# Mutating a minibinder against a DsrE/DsrF/DsrH-like protein

Our target is a bacterial DsrE/DsrF/DsrH-like protein: MKNSILIFTTLFSFICGTQQLQAQDFNTTKNNYLILSKNIQQLKPVLLTAQSLATEDGINYGDFYVIICGKTVKDIPNNTEFKTLLEEAKFLNIKVFVCGISLKKFNITPKQLPDSIVVTENGILYGFQLTKNGFLTLTI

We start from this 85-residue minibinder: SDPNLTPEERAAKVERQLAAILKAIEAGATKSRLKHALVNVVRDGASEEQLYDLAIKGLKVAKSDKSRRIVAGLYEFGLGLVRAQ

Predicted starting complex, target first:
Amino acid sequence: MKNSILIFTTLFSFICGTQQLQAQDFNTTKNNYLILSKNIQQLKPVLLTAQSLATEDGINYGDFYVIICGKTVKDIPNNTEFKTLLEEAKFLNIKVFVCGISLKKFNITPKQLPDSIVVTENGILYGFQLTKNGFLTLTI
Amino acid sequence: SDPNLTPEERAAKVERQLAAILKAIEAGATKSRLKHALVNVVRDGASEEQLYDLAIKGLKVAKSDKSRRIVAGLYEFGLGLVRAQ
């Protein structure tokens, strides 16, 4: 009886979790984090924060995403300091996105960005999509 | 984790992550940075045997007593992560 109830509960929870994951397969039982930022100088303290959260969460640590929007995108091309921070983000498996609307507004082509940056067409929309999928979100 | 990875591709990813951790140990990386990387590689399927191997190799490449103490702590932390899964 107890084993049957546990198996049913486990299967139900798993099925419900997978039904809420749409085109992107996020693990909703873990702590996923999103930083939306309009200032690339924030990346260093963000990386320090992520390290603390990963240690604190242990096996409950999920994904950590950063979305960069706004005027700050003009400061990304040819920025060796920021490129070094992106290499650290890559080492820590932190994904860094840049808003495509912002790139167009400030005449930055994706080719001008370091290779590790992922362009998302609309960073604000993606931010809401991630938040709806349970990402713990801060704007800085 | 990329859900489209084959078992072989996932195993190769874990090996690259372990190698990157080892290189970071040699470079004198902080405890918090190394713990973060260890959380990621355990999530991606690193085994107890791989964590032991990393610890042995880490002790050999570490350039300071501080780094060697960090490596010992990483092994205990990583075992806790694997066994909690």
């Amino acid at each position: 009886m107890k084993n049957s109830i546990l198996i049913f509960t486990t299967l139900f929870s798993f099925i419900c979790g997978t039904q809420q994951l749409q085109a992107q397969d996020f693990n909703t039982t873990k702590n996923n984090y999103l930083i939306l930022s309009k200032n690339i100088q924030q990346l260093k303290p963000v990386l320090l924060t992520a390290q603390s959260l990963a240690t604190e969460d242990g096996i409950n640590y999920g994904d950590f995403y950063v979305i960069i929007c706004g005027k700050t995108v003009k400061d990304i091309p040819n920025n060796t300091e920021f490129k070094t921070l992106l290499e650290e983000a890559k080492f820590l498996n932190i994904k860094v996105f840049v808003c495509g609307i912002s790139l167009k507004k400030f005449n930055i082509t994706p080719k001008q960005l370091p290779d590790s940056i992922v362009v998302t067409e609309n960073g604000i929309l993606y931010g809401f999509q991630l938040t709806k999928n349970g990402f713990l979100t801060l704007t800085i | 984790s990329d859900p489209n990875l084959t078992p072989e591709e996932r195993a190769a990813k874990v090996e690259r992550q372990l190698a990157a951790i080892l290189k970071a140990i040699e470079a004198g990386a902080t405890k918090s940075r190394l713990k973060h990387a260890l959380v990621n590689v355990v999530r991606d399927g690193a085994s107890e045997e791989q964590l032991y191997d990393l610890a042995i190799k880490g002790l050999k490449v570490a350039k300071s007593d501080k780094s060697r103490r960090i490596v010992a702590g990483l092994y205990e932390f990583g075992l806790g992560l694997v066994r909690a899964q």

Every structure and binding outcome here is a computed prediction, and nothing has been measured at the bench.

## F77I/L81I

With F77I/L81I in place, the binder is predicted to fall far behind the incumbent, our best design so far, which for now is the starting one. Both positions sit in helix 4, where F77 grazes the target's T55 and L81 rests against its G58 and I59. The variant cannot be placed on the target with confidence. Isoleucine is still hydrophobic, so the trouble may be shape, since it branches close to the backbone. We cannot tell which mutation is responsible, and we keep neither.

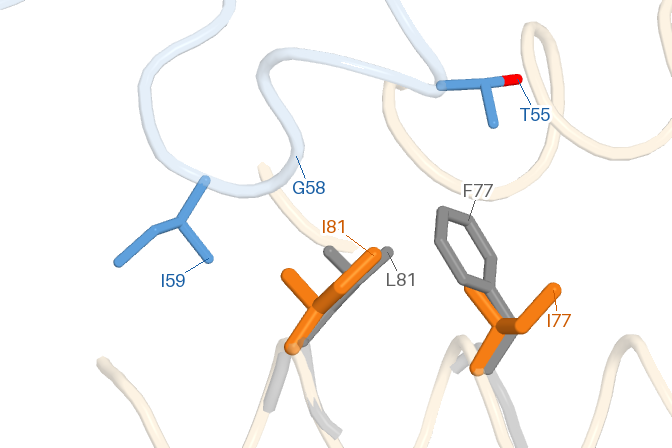
F77I/L81I is laid onto the earlier pose beside target T55, G58 and I59, with old side chains in gray, new ones in orange and target residues in blue. These views use one predicted model apiece and draw its polar contacts as dashes; some don't hold up in repeat predictions, and the text doesn't count them.

## A20N/A84L

A20N/A84L, compared with the incumbent, is predicted to reduce affinity sharply. A20 in helix 1 lies against the target's F91, and A84 in helix 4 against its I59. After the mutations, no reliable binding arrangement emerges. A polar amide may suit the aromatic ring poorly, or leucine may be too large for its spot. Both alanines stay.

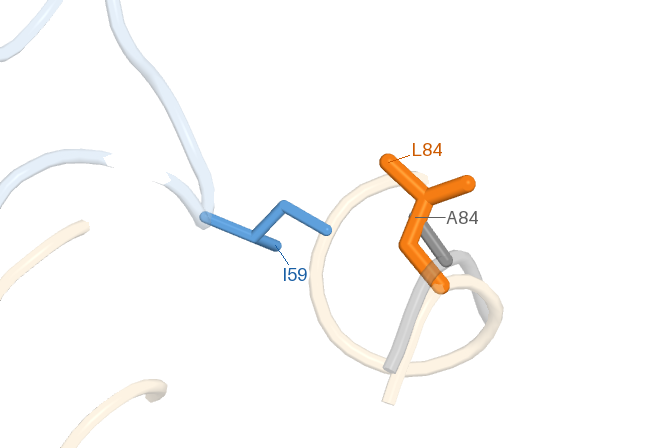
Here is A84L, overlaid on the earlier pose next to target I59.

## A29G/R68K

Judged against the incumbent, the A29G/R68K variant's modelled hold on the target is firmer. Position 29 is in a loop and 68 in helix 4, and neither has a lasting contact with the target before or after. Glycine might let the loop turn more easily, but the contacts do not explain the gain. This variant becomes the incumbent.

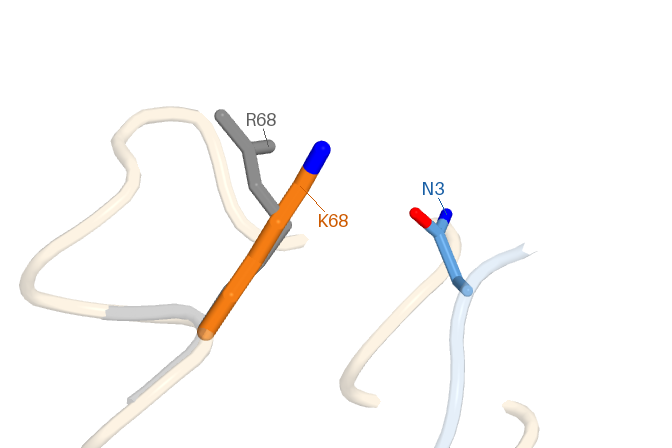
R68K appears with target N3, the old binder superimposed on the new pose.

## S32D/Q85E

We turn to S32D/Q85E, and predicted affinity worsens relative to the incumbent. S32 in helix 2 hydrogen-bonds to the target's Q51, whereas aspartate only brushes that residue and T55. At the binder's tail, E85 leans more fully on target I59 than glutamine does, but the neighbouring A84 loses its contact there. The missing hydrogen bond is a plausible cost, though the added negative charges may also matter. The incumbent stands.

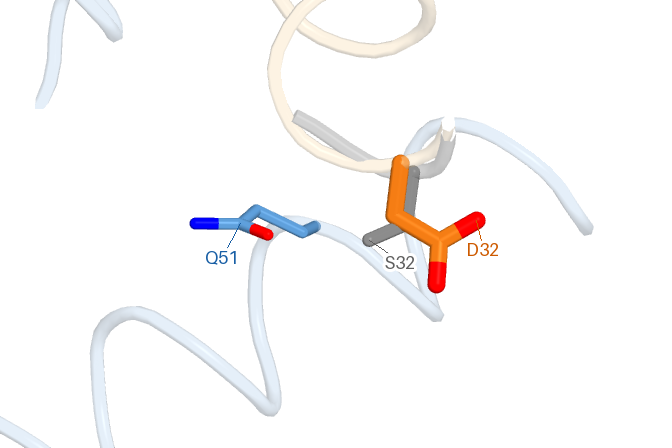
We see S32D beside target Q51.

## A24F/Y75L

Relative to the incumbent, A24F/Y75L makes the computed interaction weaker. Position 24 in helix 1 meets target F91 as either alanine or phenylalanine, while position 75 in helix 4 has no regular partner either way.

Look at what happens around them. The binder's S32 and R33 settle against target Q51, but R33 leaves target F91, H36 loses its hydrogen bond to the backbone of target L92, and R43 loses its salt bridge to target D63. Perhaps the bulky ring nudges helix 2 out of place. We drop both mutations.

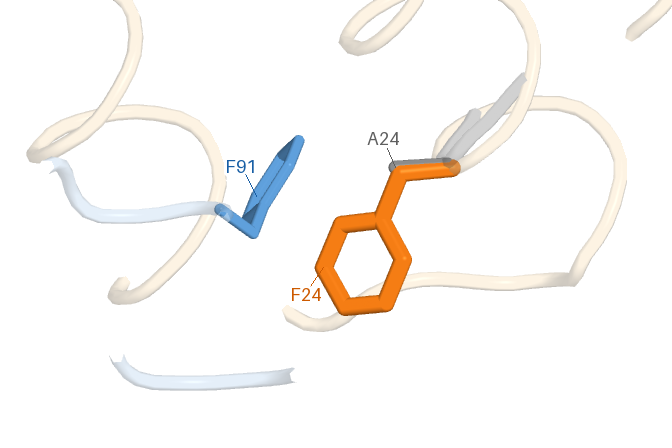
A24F is shown with target F91, the old binder laid onto the new pose.

## E76Y/R83K

E76Y/R83K is expected to be severely detrimental to binding, relative to the incumbent. Neither of the original helix 4 residues engages the target steadily, yet the variant has no trustworthy docked position. The contacts offer no explanation, and the incumbent stays.

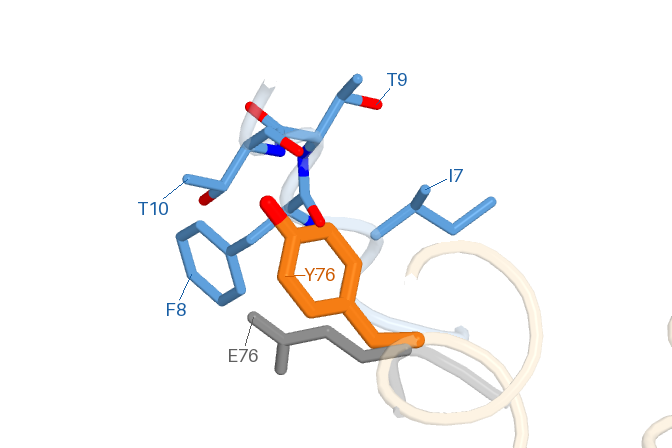
E76Y is overlaid on the earlier pose, with target I7, F8, T9 and T10.

## K13L/I56V

With K13L/I56V in place, the binder outperforms the incumbent in predicted binding. Position 13 in helix 1 and position 56 in helix 3 make no consistent contact with the target in either version. Any benefit is presumably indirect, perhaps through how the binder's helices fit together. We carry both mutations forward.

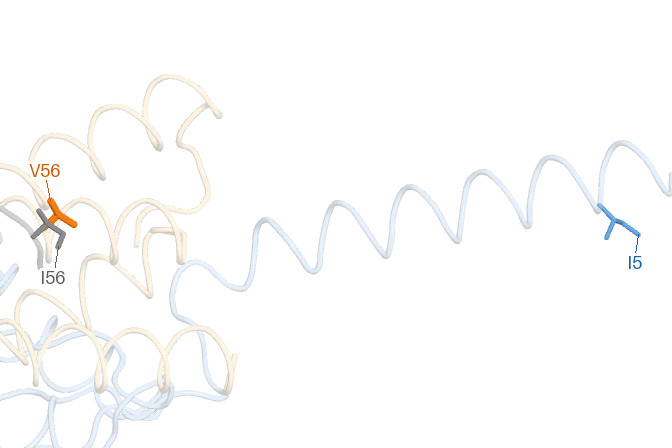
This view shows I56V and target I5.

## P3L/R33H

P3L/R33H, compared with the incumbent, is predicted to reduce affinity greatly. R33 in helix 2 lies along the target's E88 and F91, forms a salt bridge with that glutamate, and hydrogen-bonds through its own backbone to target Q51. Histidine hydrogen-bonds to target Q51 and E88 and touches L92, but gives up both the salt bridge and F91. Farther along, the bond from H36 to the target backbone and the R43 salt bridge disappear too.

Meanwhile, loop position 3, unengaged as proline, reaches target D25 and F26 as leucine. So new contacts need not mean a better design. A short, mostly neutral histidine may be a poor substitute for arginine, though P3L could share the blame. We keep neither.

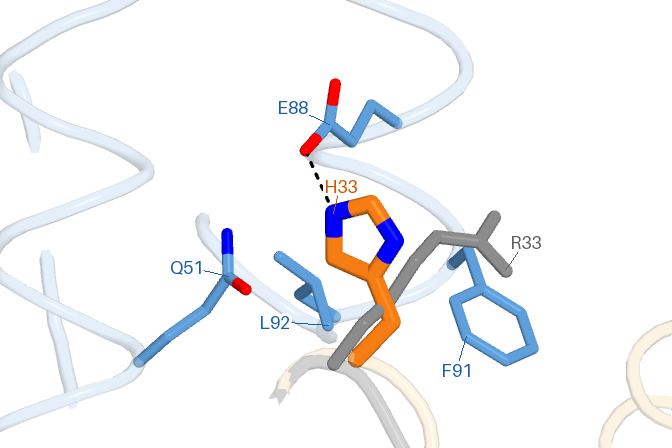
R33H sits among target Q51, E88, F91 and L92.

## R43H/Q85E

Judged against the incumbent, the R43H/Q85E variant's predicted grip is far looser. R43 in helix 2 rests on the target's G62, hydrogen-bonds to its backbone, and pairs with the negative charge of target D63. Histidine instead touches target I59 and bonds to the backbone of target Y61. E85 again draws closer to I59.

I suspect the loss of arginine's reach and charge. However, Q85E also appears in an earlier losing variant, so it may contribute. The incumbent is unchanged.

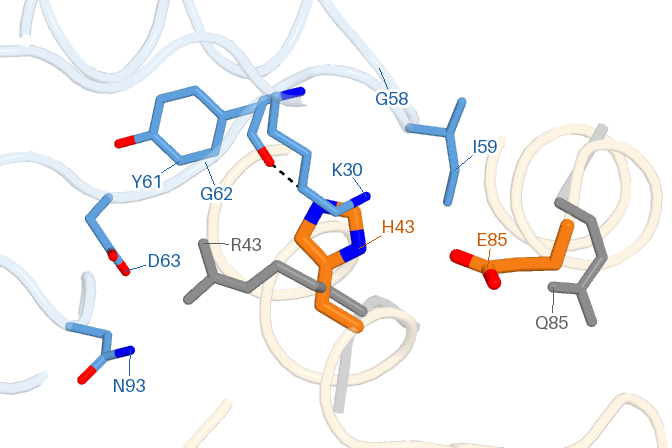
R43H/Q85E is shown with target residues including I59, Y61, G62 and D63.

## A27E/E49A

Now we take A27E/E49A, and computed affinity improves over the incumbent's. Helix 1 gains a glutamate and helix 3 loses one, leaving the net charge the same. Neither position holds on to the target before or after, so the contacts leave this gain unexplained. Both mutations join the incumbent.

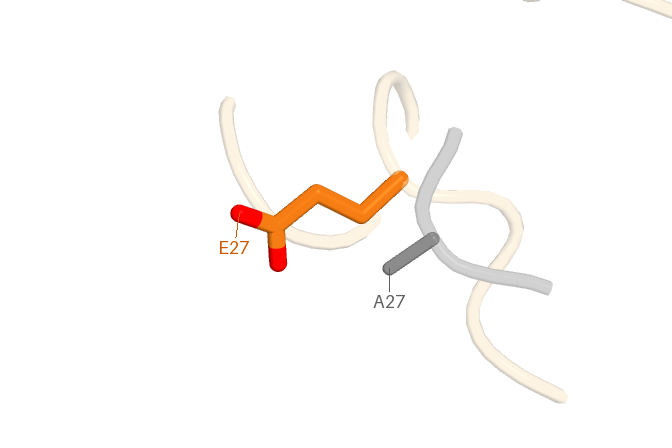
Here is A27E, with no target residue near enough to draw.

## I21V/A37N

Relative to the incumbent, I21V/A37N makes the predicted interaction much weaker. Both positions face target F91: I21 in helix 1 skims it, and A37 in helix 2 sits against it. The variant's placement is too uncertain for us to read new contacts. As with A20N, a polar asparagine replaces an alanine beside that ring, which may be costly, although trimming I21 could matter too. We discard the pair.

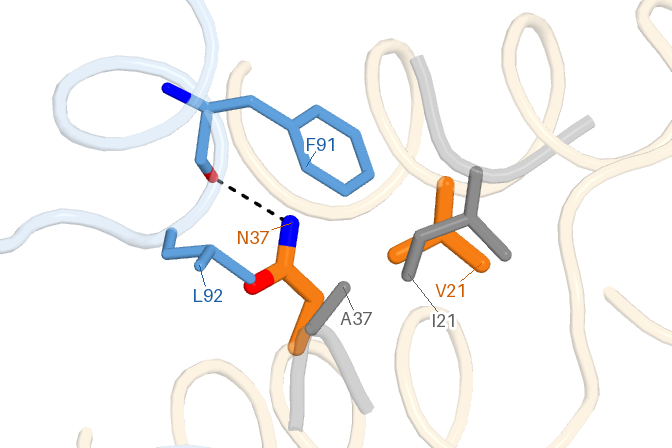
I21V/A37N appears beside target F91 and L92.

## A72V/G73A

A72V/G73A is expected to be roughly neutral for binding, relative to the incumbent. Both helix 4 residues grow a little, and neither has a persistent target contact in either form. The nearby F77 comes to rest more fully on target T55, but without an evident overall benefit. We stay with the incumbent.

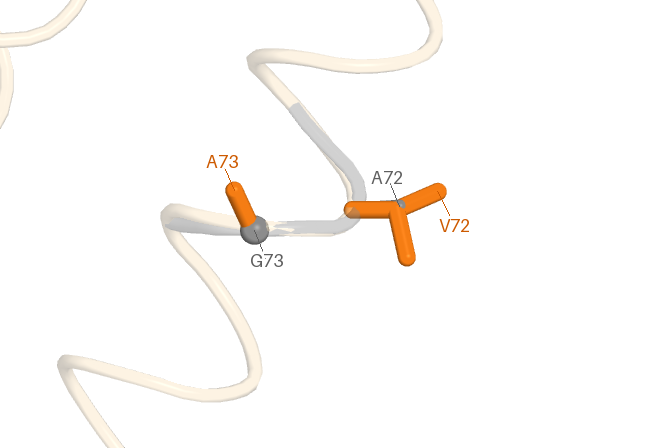
A72V/G73A is shown with the old binder laid onto the new pose and no target residue within drawing range.

## R83Q/Q85M

With R83Q/Q85M in place, the binder is predicted to underperform the incumbent. Position 83 in helix 4 remains without a steady partner, and position 85 lies against target I59 as either glutamine or methionine. The contacts do not account for the decline, and the more hydrophobic tail brings no net reward in this pairing. Neither mutation is kept.

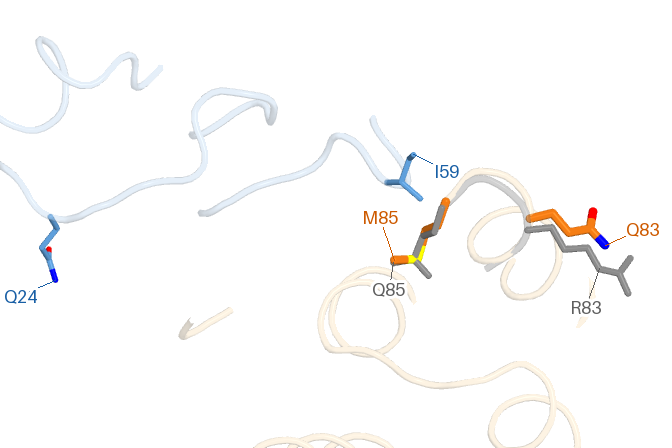
We see R83Q/Q85M with target Q24 and I59.

## N40A/F77M

N40A/F77M, compared with the incumbent, is predicted to cut affinity steeply. N40 in helix 2 hydrogen-bonds to the backbone of target L92, and F77 lightly touches target T55. The variant finds no dependable position. Alanine's side chain cannot make that bond, which is a tempting explanation. But recall that F77I also belongs to a variant that fares very poorly, so losing the ring may matter as well. We retain N40 and F77.

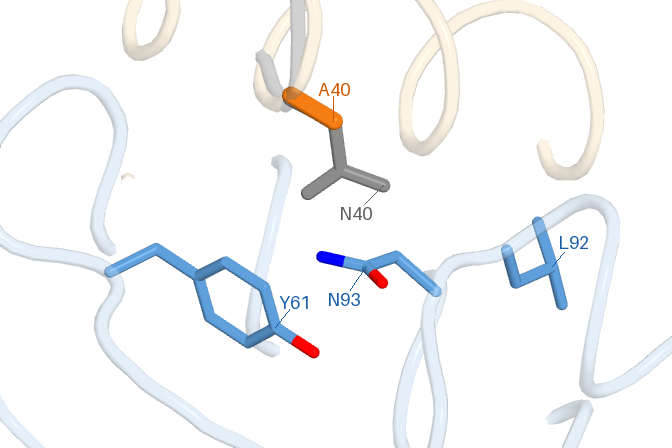
N40A is overlaid on the earlier pose near target Y61, L92 and N93.

## K31E/L38V

Judged against the incumbent, the K31E/L38V variant's modelled hold is firmer. Both positions are in helix 2, yet neither the old nor the new residues contact the target steadily. Elsewhere, F77 settles onto target T55, while V39 loses a contact with target G58. Reversing a charge and shortening a hydrophobic side chain may subtly adjust how the binder sits. This variant takes over as incumbent.

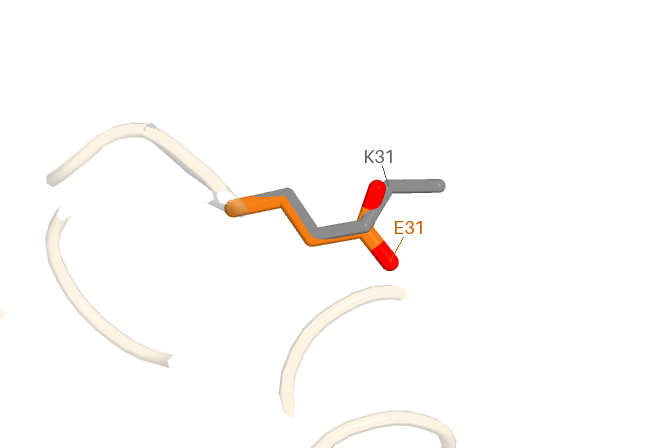
This is K31E, with no target residue close enough to show.

## R33M/A37V

We come to R33M/A37V, and predicted affinity worsens against the incumbent. In helix 2, methionine preserves arginine's contacts with target E88 and F91 and its backbone hydrogen bond to target Q51, but it cannot form the salt bridge. V37 keeps alanine's contact with F91 and adds target L92.

Both replacements of R33 lose the salt bridge, and both variants fall behind, which suggests that the charge matters. Crowding by valine remains another possibility. We keep the incumbent.

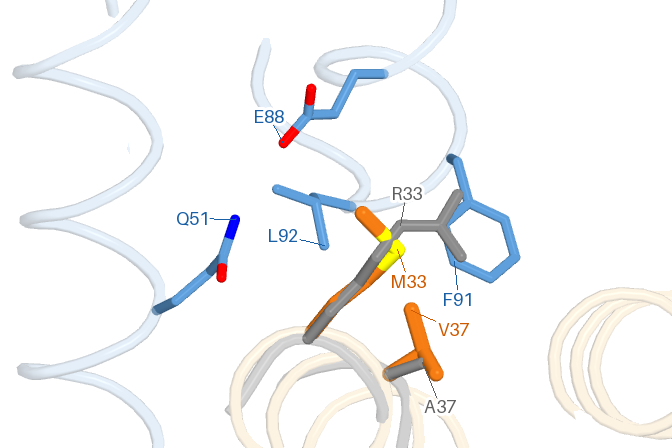
R33M/A37V is shown with target Q51, E88, F91 and L92.

## K13L/A27E/A29G/K31E/L38V/E49A/I56V/R68K

Together, these retained mutations give our best design overall: SDPNLTPEERAALVERQLAAILKAIEEGGTESRLKHAVVNVVRDGASEAQLYDLAVKGLKVAKSDKSKRIVAGLYEFGLGLVRAQ

It is predicted to bind far better than the starting design, and its interface is modelled with confidence.

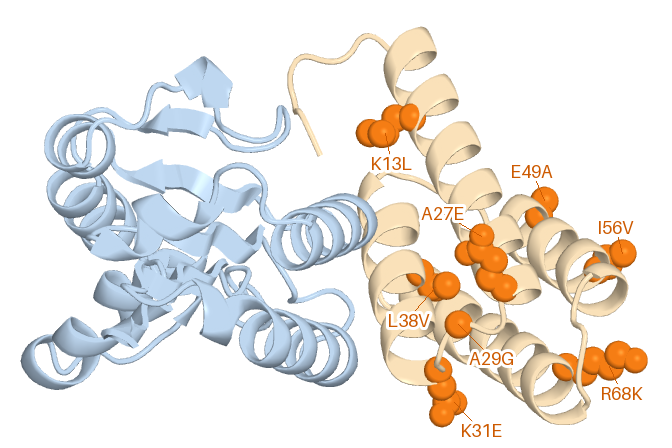
The whole final complex has the target in pale blue, the binder in pale orange, and side chains that differ from the start as orange spheres.

So what does this target want? The predictions favor an interface carried by helix 2. At its centre, H36 nestles among target A50, Q51, A54, Y61, L92 and I94, hydrogen-bonding to Y61 and the L92 backbone, while the hydrophobic V39 also meets Y61. Neither binder position is mutated here, so their case rests on structure alone. On either side, the predictions favor long, positive arginines at 33 and 43 for target E88 and D63, and neutral hydrogen-bonding side chains, S32 and N40, for target Q51 and the L92 backbone.

Around target F91, they favor small, nonpolar alanines at 20, 24 and 37. From helix 4 and the tail, they favor aromatic F77 against target T55, leucine at 81 against G58 and I59, and A84 and Q85 beside I59.

They discourage polar or bulky replacements around F91, giving up either salt bridge, and removing those hydrogen bonds. Because every mutation comes paired with another, each of these preferences is an inference. All the predicted gains come from positions without steady target contact, so the favored approach is to preserve the contacting residues and vary the scaffold around them, remembering from E76Y/R83K that even those changes can be costly.